Engineer: The target is a bacterial 2-on-2 hemoglobin, and the site is a mostly helical surface with a hydrophobic patch bordered by charged residues. The binder is a nanobody.

Target sequence: MPLGEAEVFDALGPGGFGPLVAAFYRRVRADDLLGPMYPPGEWAQAEWRLRAFLDQRFGGPMAYSERRGHPRLRMRHAPFAIGEPERDRWLALMAAAMEEVAVSDAVTEVVAPFFLMVAEGMRNR

Starting binder: QLQLVESGGGLVQAGGSMRLSCAASRNIRRDVLGWHRQAPGKQRELVAKIIKRFILYADSVKGRFTISRDNTKNTVYLQMNSLKVEDTAVYYCAADDIDTGRDYWGQGTQVTVSS

In silico complex, binder last:
């Protein structure tokens, strides 16, 4: 029986999406293509925002909705060209992070289509 | 170095099926793998791509084509069902080494779909 989206947070175990997002942003920070898209002083904010969003989206705490008033994190990405190479890199780094934290097959079946949609939705060309 | 060799192309009736294979000269676990095609007078276009556990398809082939791989055989496949005349093209296997950014291409295999 496949997991429902609201079951994913608990199925990930302690910390919800925290460990995955940490592994992901460690890779993004070091990446030659994606890393330059982030201002140096905003890595913690970017990490918190993605973790909080995913936790809420997949059955965890509502922290993202309670702090929606942080528009500066989104505005930084608007001036960059984001095409197929950037989408592909984002997906590759997320896949490596999922492997590092040993995300189960059951969770992967639920979140992978969402991550594809997120990565494709970031494109502006 | 990576060598890619496509096989399985040929002539097929519209509505039919065909399976393309791409044999790689080394393991391909770390590569971004894909199939592209080029119809006469057109630019080469993406058909399908594997990025580890993520799979992407061109809209024109979704639901009809399936990309897969067998890592034990270092082989990438493209199963093509419900073929249309507009699927006629040379199909290329591609691998992109994510660490170096270097891409590799096969020689291509002709697929011709008759009405």
């Amino acid at each position: 029986m496949p997991l429902g989206e609201a079951e994913v947070f608990d199925a990930l175990g302690p910390g919800g999406f925290g460990p995955l997002v940490a592994a992901f942003y460690r890779r993004v920070r070091a990446d030659d293509l994606l890393g330059p898209m982030y201002p140096p002083g905003e890595w913690a904010q970017a990490e918190w925002r993605l973790r909080a969003f995913l936790d809420q989206r997949f059955g965890g705490p509502m922290a993202y909705s309670e702090r929606r008033g942080h528009p500066r994190l989104r505005m930084r990405h608007a001036p960059f060209a984001i095409g197929e190479p950037e989408r592909d890199r984002w997906l590759a780094l997320m896949a490596a992070a999922m492997e590092e934290v040993a995300v189960s097959d059951a969770v992967t079946e639920v979140v992978a289509p969402f991550f594809l949609m997120v990565a494709e939705g970031m494109r502006n060309r | 170095q990576l060598q890619l060799v496509e096989s399985g192309g040929g002539l097929v009736q519209a509505g039919g099926s065909m399976r393309l294979s791409c044999a790689a000269s080394r393991n391909i676990r770390r590569d971004v793998l894909g199939w592209h095609r080029q119809a006469p007078g057109k630019q080469r276009e993406l058909v399908a791509k594997i990025i580890k556990r993520f799979i992407l398809y061109a809209d024109s082939v979704k639901g009809r084509f399936t990309i897969s791989r067998d890592n034990t055989k270092n082989t990438v496949y493209l199963q093509m069902n419900s073929l249309k005349v507009e699927d006629t093209a040379v199909y290329y296997c591609a691998a992109d080494d994510i660490d170096t950014g270097r891409d590799y291409w096969g020689q291509g295999t002709q697929v011709t779909v008759s009405s």

Analyst: Every structure and outcome here is computed, with no measured affinity behind it. Numbering runs sequentially along each chain, not by an antibody scheme.

Engineer: In the binder's CDR2 loop, Lys49 forms a salt bridge with target Asp88, near the like-charged Arg87. Binder Lys52 touches target Ala95 and pairs with Glu99. Would Lys49His with Lys52Asn be an upgrade for binding?

Analyst: No, a large predicted downgrade, with no reliable binding pose. Giving up both salt bridges is a plausible cause.

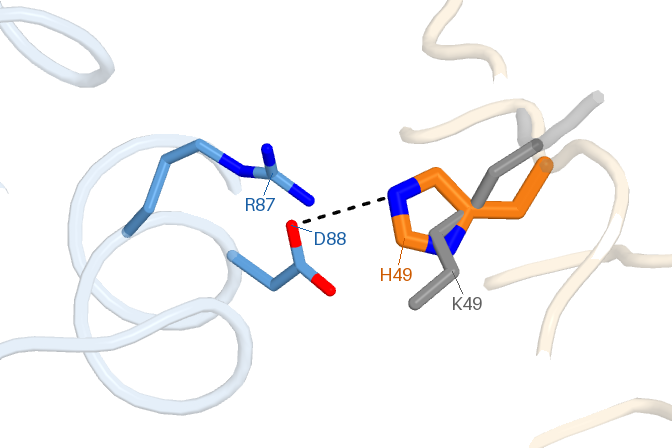
Lys49His near target Arg87 and Asp88, with the old side chain gray, the new one orange and target residues blue. Throughout, dashed lines are the polar contacts of just the one model drawn; some don't hold up in repeat predictions, and the text doesn't count them.

Engineer: Binder Leu56, also in CDR2, rests against target Arg87 and Leu116. True or false: Lys52Ile with Leu56Val changes binding very little.

Analyst: False; predicted binding deteriorates. Ile52 keeps target Ala95 but cannot pair with Glu99. Val56 keeps target Arg87, but both it and binder Phe54 lose Leu116. Lost charge pairing and thinner packing may both contribute.

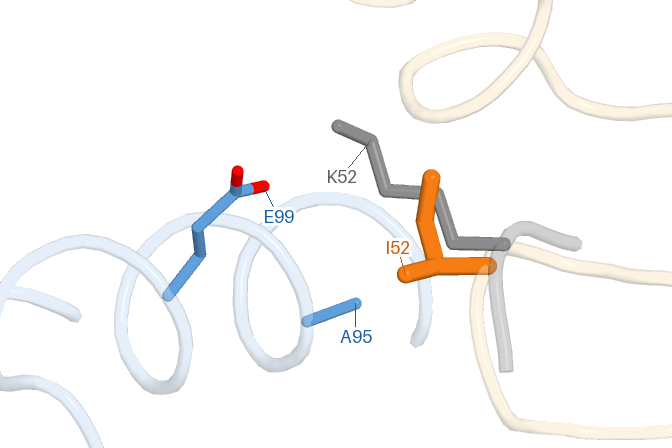
Lys52Ile beside target Ala95 and Glu99.

Engineer: Phe54 in CDR2 nestles among target Leu91, Ala95, Ala112, Phe115 and Leu116. Rate Phe54Val with Leu56Ile as a modification.

Analyst: Very harmful, most likely; no convincing complex is predicted. Valine is probably too short to cover that hydrophobic patch, though its effect isn't isolated.

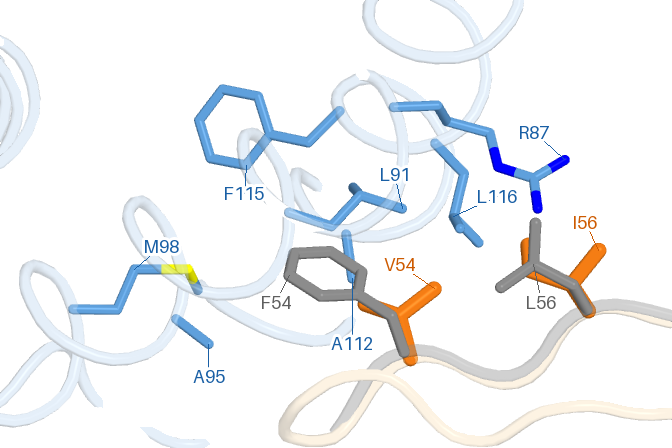
Phe54Val and Leu56Ile laid onto the earlier pose, near target Arg87, Leu91, Phe115 and Leu116.

Engineer: Ile51 in CDR2 lies against target Asp88, Leu91 and Ala92. Suppose someone swaps in Ile51Asn and Phe54Tyr. Is that an upgrade?

Analyst: No, a steep predicted downgrade, and the binder has no dependable placement. Both substitutions bring polar groups to a largely nonpolar surface, where burying them may be costly.

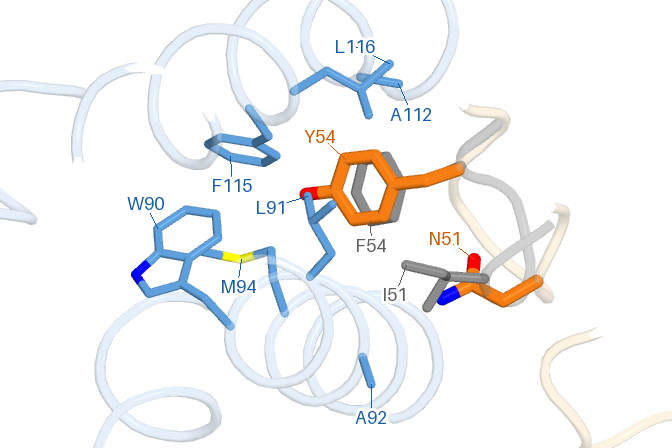
Ile51Asn and Phe54Tyr overlaid on the earlier pose, near target Leu91, Ala92 and Phe115.

Engineer: Arg53 in CDR2 touches target Thr108 and hydrogen-bonds to it. True or false: Arg53Gln with Phe54Arg makes little difference.

Analyst: False; modelled binding deteriorates sharply, leaving no trustworthy pose. I suspect the charge placed in the hydrophobic patch, but the change at 53 could also matter.

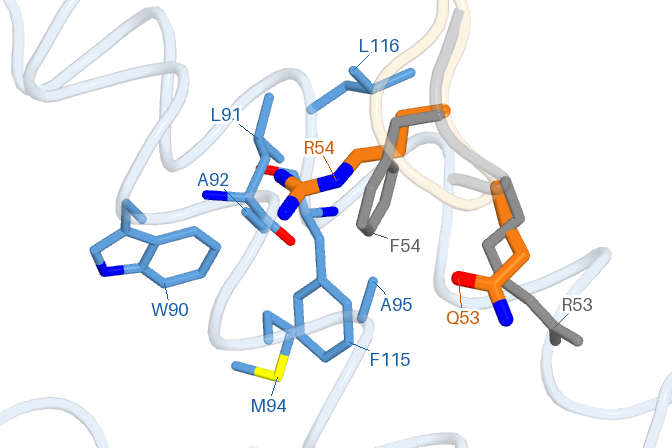
Arg53Gln and Phe54Arg laid onto the earlier pose, near target Leu91, Ala95 and Phe115.

Engineer: Ile98, in the binder's CDR3, contacts target Ala92. Before we change it, rate Lys49Arg with Phe54Leu, at the Asp88 salt bridge and the hydrophobic patch.

Analyst: Very harmful, by the prediction, with no settled pose. Charge and hydrophobicity are conserved, so side-chain shape probably matters at one or both positions.

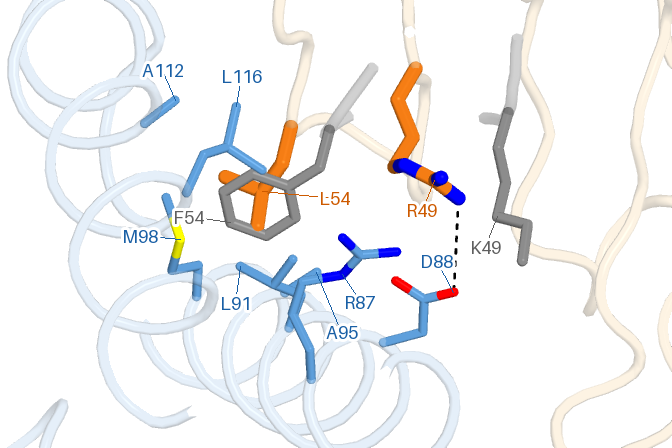
Lys49Arg and Phe54Leu with target Arg87, Asp88, Leu91 and Leu116.

Engineer: Then would Ile98Leu, together with Phe54Tyr on the patch, be an upgrade?

Analyst: No, a large computed downgrade, again without a reliable complex. Tyrosine has now appeared in two poor pairs, hinting that its hydroxyl fits badly. The starting design remains the running best.

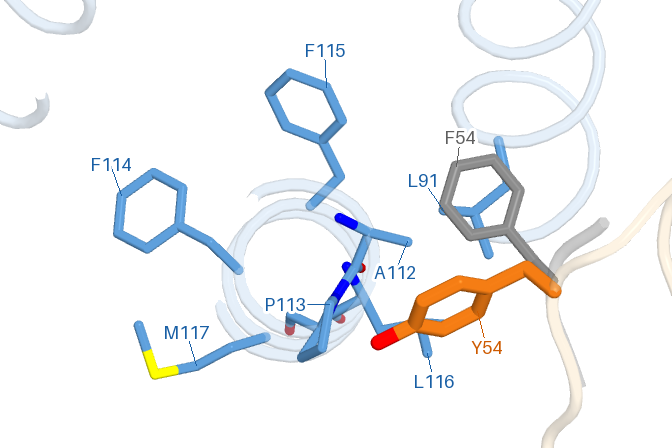
Phe54Tyr overlaid on the earlier pose, near target Leu91, Ala112, Phe115 and Leu116.

Engineer: Back to the binder residues facing target Glu99 and Thr108. True or false: Lys52Arg with Arg53Ile changes binding very little.

Analyst: False; predicted binding improves, and both substitutions carry forward. Arg52 keeps target Ala95 and the Glu99 salt bridge while adding Ala96. Ile53 trades target Thr108 for Met98. Extra nonpolar packing with the charge pair intact may explain the gain, though neither substitution can take sole credit.

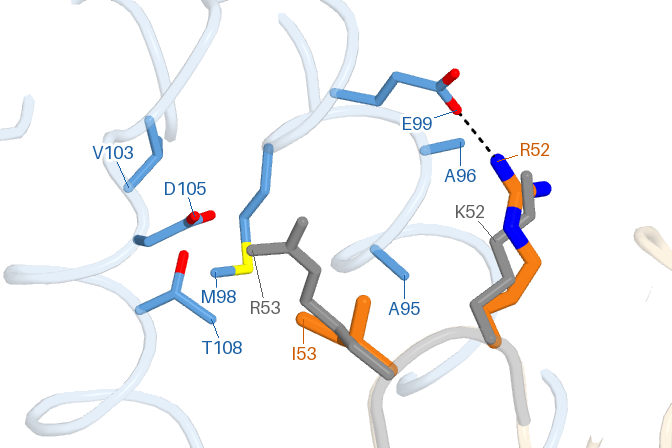
Lys52Arg and Arg53Ile with target Ala95, Ala96, Met98, Glu99 and Thr108.

Engineer: Rate Arg52Trp with Phe54Leu, replacing that new arginine and the ring on the patch.

Analyst: Harmful, most likely, and the predicted pose shifts. Trp52 reaches into the patch but has no salt bridge, while Leu54 holds only target Leu91 and Ala112. Binder Ile53 moves from target Met98 to Ala112, and binder Ile51 and Leu56 lose Ala92 and Arg87 respectively. The tryptophan's packing apparently cannot repay those losses.

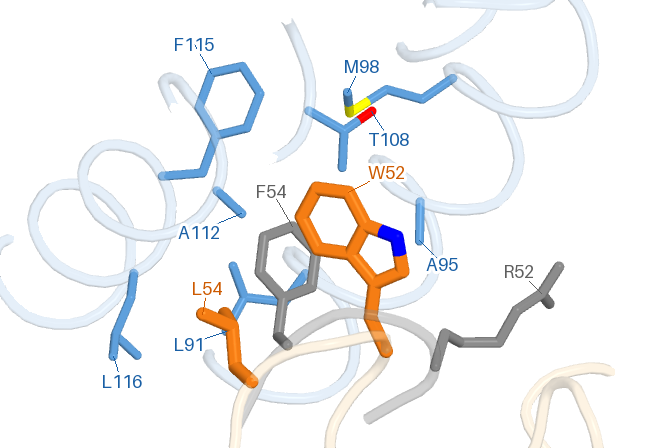
Arg52Trp and Phe54Leu with target Leu91, Met98, Thr108, Ala112 and Phe115.

Engineer: Ile55 in CDR2 only grazes target Leu116, while binder Lys49 still pairs with Asp88. Suppose someone swaps in Lys49Tyr and Ile55Met. An upgrade?

Analyst: No, a severe predicted downgrade, with no credible pose. Since position 55 is peripheral, replacing the salt bridge with a bulky neutral ring is the likelier cause.

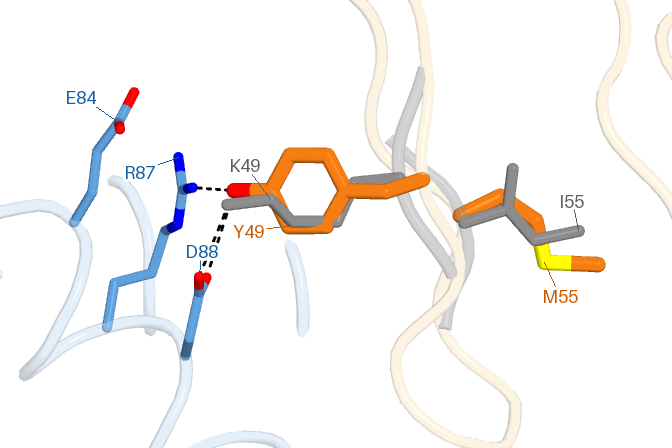
Lys49Tyr and Ile55Met with target Glu84, Arg87 and Asp88.

Engineer: Binder Ile51 touches target Asp88, Leu91 and Ala92, and binder Leu56 spans Arg87 and Leu116. True or false: Ile51Val with Leu56Glu changes little.

Analyst: False; computed binding deteriorates. Glu56 gains a salt bridge to target Arg87, and binder Lys49 gains one to Glu84. But Val51 loses target Asp88, and position 56 loses Leu116. Exposed charge pairs compete with water, so they may be poor compensation for packing.

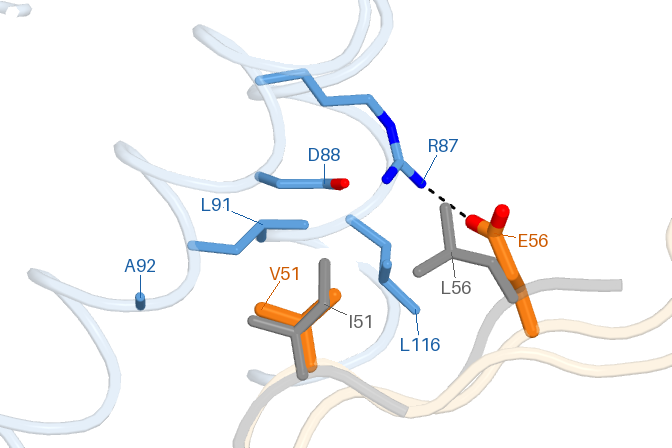
Ile51Val and Leu56Glu with target Arg87, Asp88, Leu91, Ala92 and Leu116.

Engineer: In the running best, Arg29 of CDR1 also pairs with target Glu99. Rate Arg29Asn with Phe54Met.

Analyst: Very harmful, most likely; the prediction finds no clear pose. Asparagine gives up the charge, and flexible methionine may fill the patch less well than a flat ring.

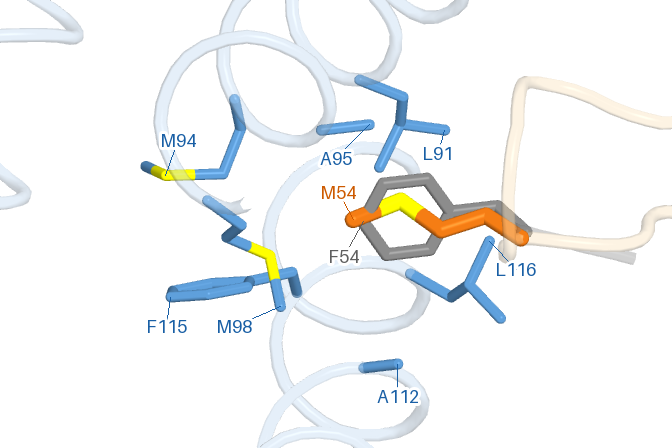
Phe54Met among target Leu91, Ala95, Ala112, Phe115 and Leu116.

Engineer: Gly101 in CDR3 has no steady target contact, and binder Ile55 just brushes Leu116. Would Ile55Lys with Gly101Arg be an upgrade?

Analyst: Yes, a predicted upgrade, and both join the running best. Arg101 forms a salt bridge with target Asp32 and leans on Leu33, both in a loop, despite the like-charged Arg89 nearby. Binder Ile98 gains a backbone hydrogen bond to that Arg89. Lys55 still hardly meets the target, so the wider CDR3 footprint is the likelier explanation, though it isn't isolated.

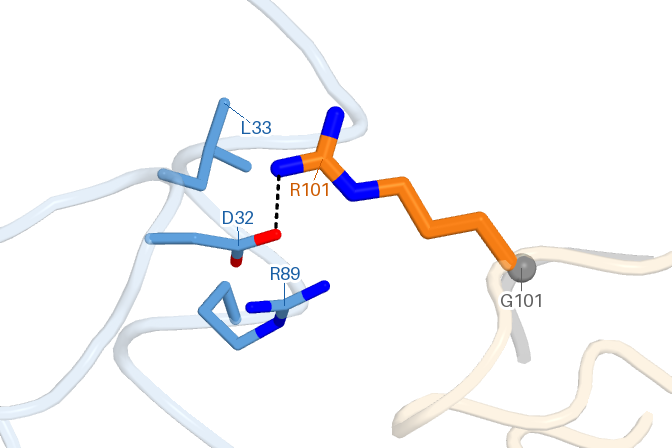
Gly101Arg with target Asp32, Leu33 and Arg89.

Engineer: Binder Ile53 sits on target Met98, and Ile51 keeps its original partners. True or false: Ile51Val with Ile53Leu changes binding very little.

Analyst: False; predicted binding deteriorates. Val51 retains target Asp88, Leu91 and Ala92, and Leu53 adds Ala95 to Met98. The contacts don't explain this round.

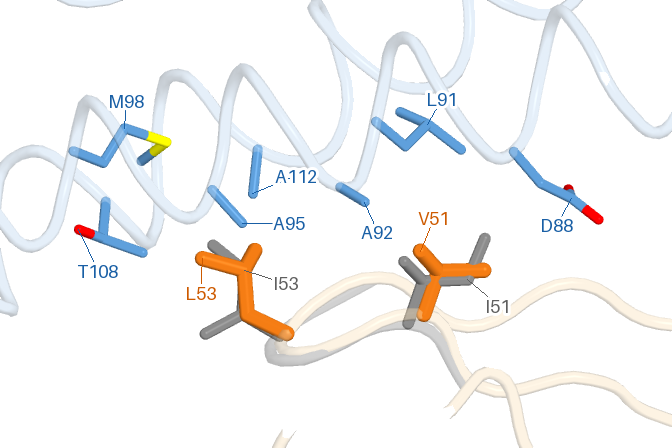
Ile51Val and Ile53Leu with target Asp88, Leu91, Ala92, Ala95 and Met98.

Engineer: Rate Ile51Asn with Phe54Met, replacing two binder residues that both contact target Leu91.

Analyst: Harmful, by the prediction, with a shifted pose. Asn51 touches only target Ala95, and Met54 only Asp88 and Leu91. Binder Arg29 and Arg30 settle against target Glu99, but binder Arg52 loses Ala96 and Leu56 loses Arg87. The original hydrophobic pair probably holds the loop in register.

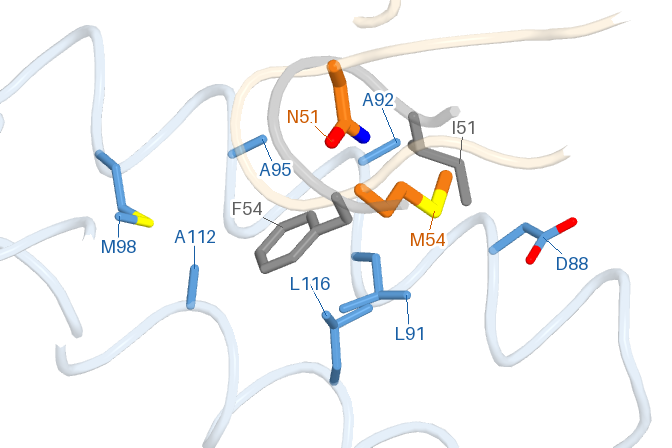
Ile51Asn and Phe54Met with target Asp88, Leu91, Ala92 and Ala95.

Engineer: Val32 in CDR1 scarcely reaches target Asp88, and binder Leu56 lies on Arg87 and Leu116. Would Val32Tyr with Leu56Val be an upgrade?

Analyst: No, a modelled downgrade. Tyr32 gains packing against target Asp88 and Ala92, but Val56 only skims Arg87, Leu91 and Leu116. Binder Ile98 also loses its hydrogen bond and packing with target Arg89. Valine seems too short, and tyrosine may disturb CDR3.

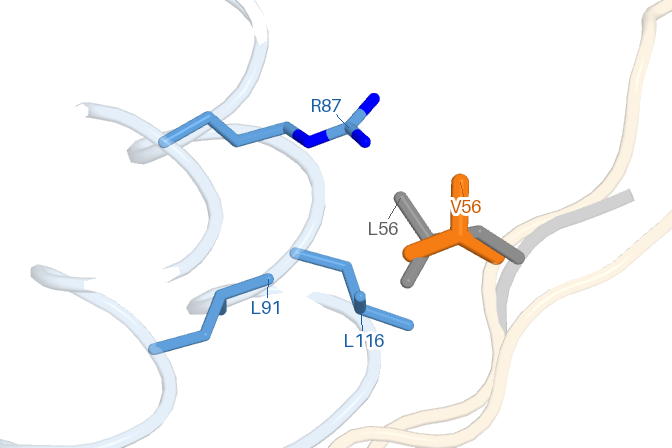
Leu56Val with target Arg87, Leu91 and Leu116.

Engineer: Binder Ile51 and Arg52 lie along the target helix from Asp88 to Glu99. True or false: Ile51Tyr with Arg52Tyr makes little difference.

Analyst: False; expected binding deteriorates greatly, and no pose is dependable. Two large rings may crowd the helix, and neither can replace the salt bridge.

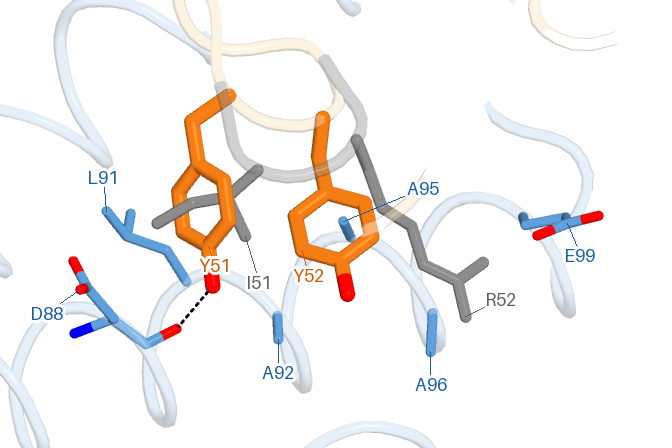
Ile51Tyr and Arg52Tyr with target Asp88, Leu91, Ala95 and Glu99.

Engineer: Rate Arg29His with Lys49Asp, replacing partners of target Glu99 and Asp88 respectively.

Analyst: Very harmful, most likely, with no convincing predicted complex. Histidine is mostly neutral, and Asp49 would put a negative charge near target Asp88 and Glu84, probably turning attraction into repulsion.

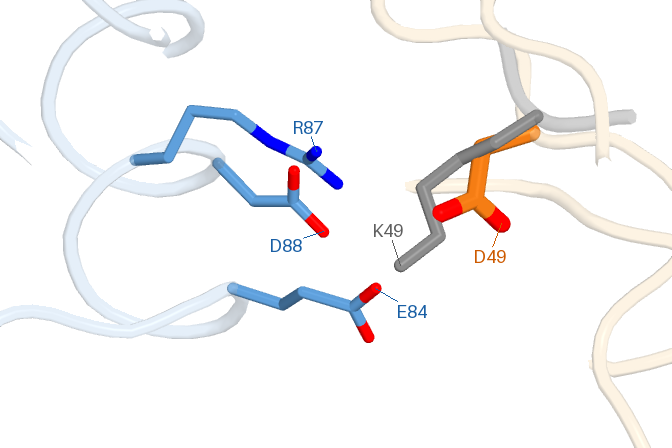
Lys49Asp with target Glu84, Arg87 and Asp88.

Engineer: Binder Ile98 contacts target Arg89 and Ala92, while Phe54 covers the patch. Suppose someone swaps in Phe54His and Ile98Met. An upgrade?

Analyst: No, a large predicted downgrade. His54 reaches only target Leu91 and Ala112. Met98 keeps its packing and backbone hydrogen bond with target Arg89 but loses Ala92. The smaller, more polar ring probably suits the patch poorly, though both losses may count.

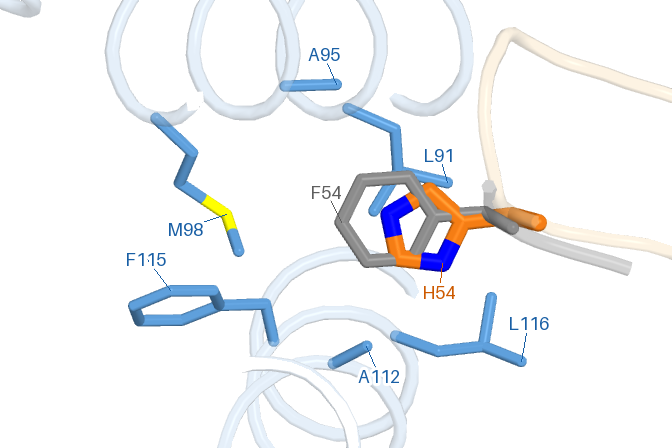
Phe54His among target Leu91, Ala95, Ala112, Phe115 and Leu116.

Engineer: Which design comes out best overall?

Analyst: The one carrying Lys52Arg, Arg53Ile, Ile55Lys and Gly101Arg. It is predicted to bind far better than the start, with a confidently modelled interface.

Final binder: QLQLVESGGGLVQAGGSMRLSCAASRNIRRDVLGWHRQAPGKQRELVAKIIRIFKLYADSVKGRFTISRDNTKNTVYLQMNSLKVEDTAVYYCAADDIDTRRDYWGQGTQVTVSS

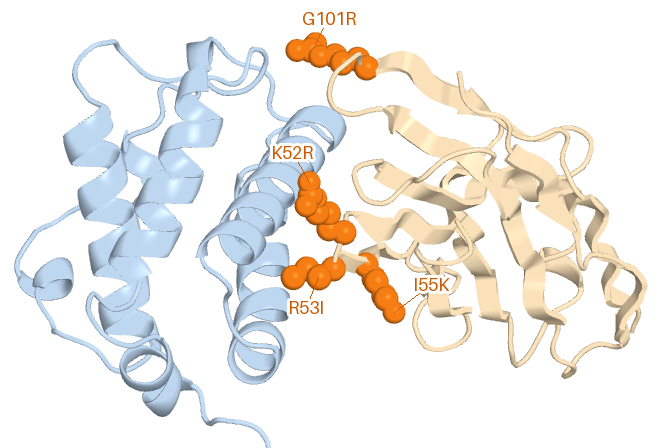
The whole final complex, with the target pale blue, the binder pale orange and side chains that differ from the start as orange spheres.

Engineer: So what does this target want from a binder?

Analyst: The predictions favor a hydrophobic CDR2 core: Phe54 on the patch around target Leu91, Phe115 and Leu116, flanked by binder Ile51 and Leu56, with Ile53 against target Met98. Around it they favor positive side chains facing the target's acids: Lys49 to Asp88, Arg29 and Arg52 to Glu99, and Arg101 to Asp32. Binder Ile98 adds packing and a backbone hydrogen bond at target Arg89.

Substitutions come in pairs here, so single-position rules are inferences. Still, every variant altering binder Lys49, Ile51, Phe54 or Leu56 is predicted to bind worse, even with conservative replacements. The predictions favor keeping those four and adding contacts at the rim, while avoiding smaller or polar side chains in the core and the loss of existing salt bridges.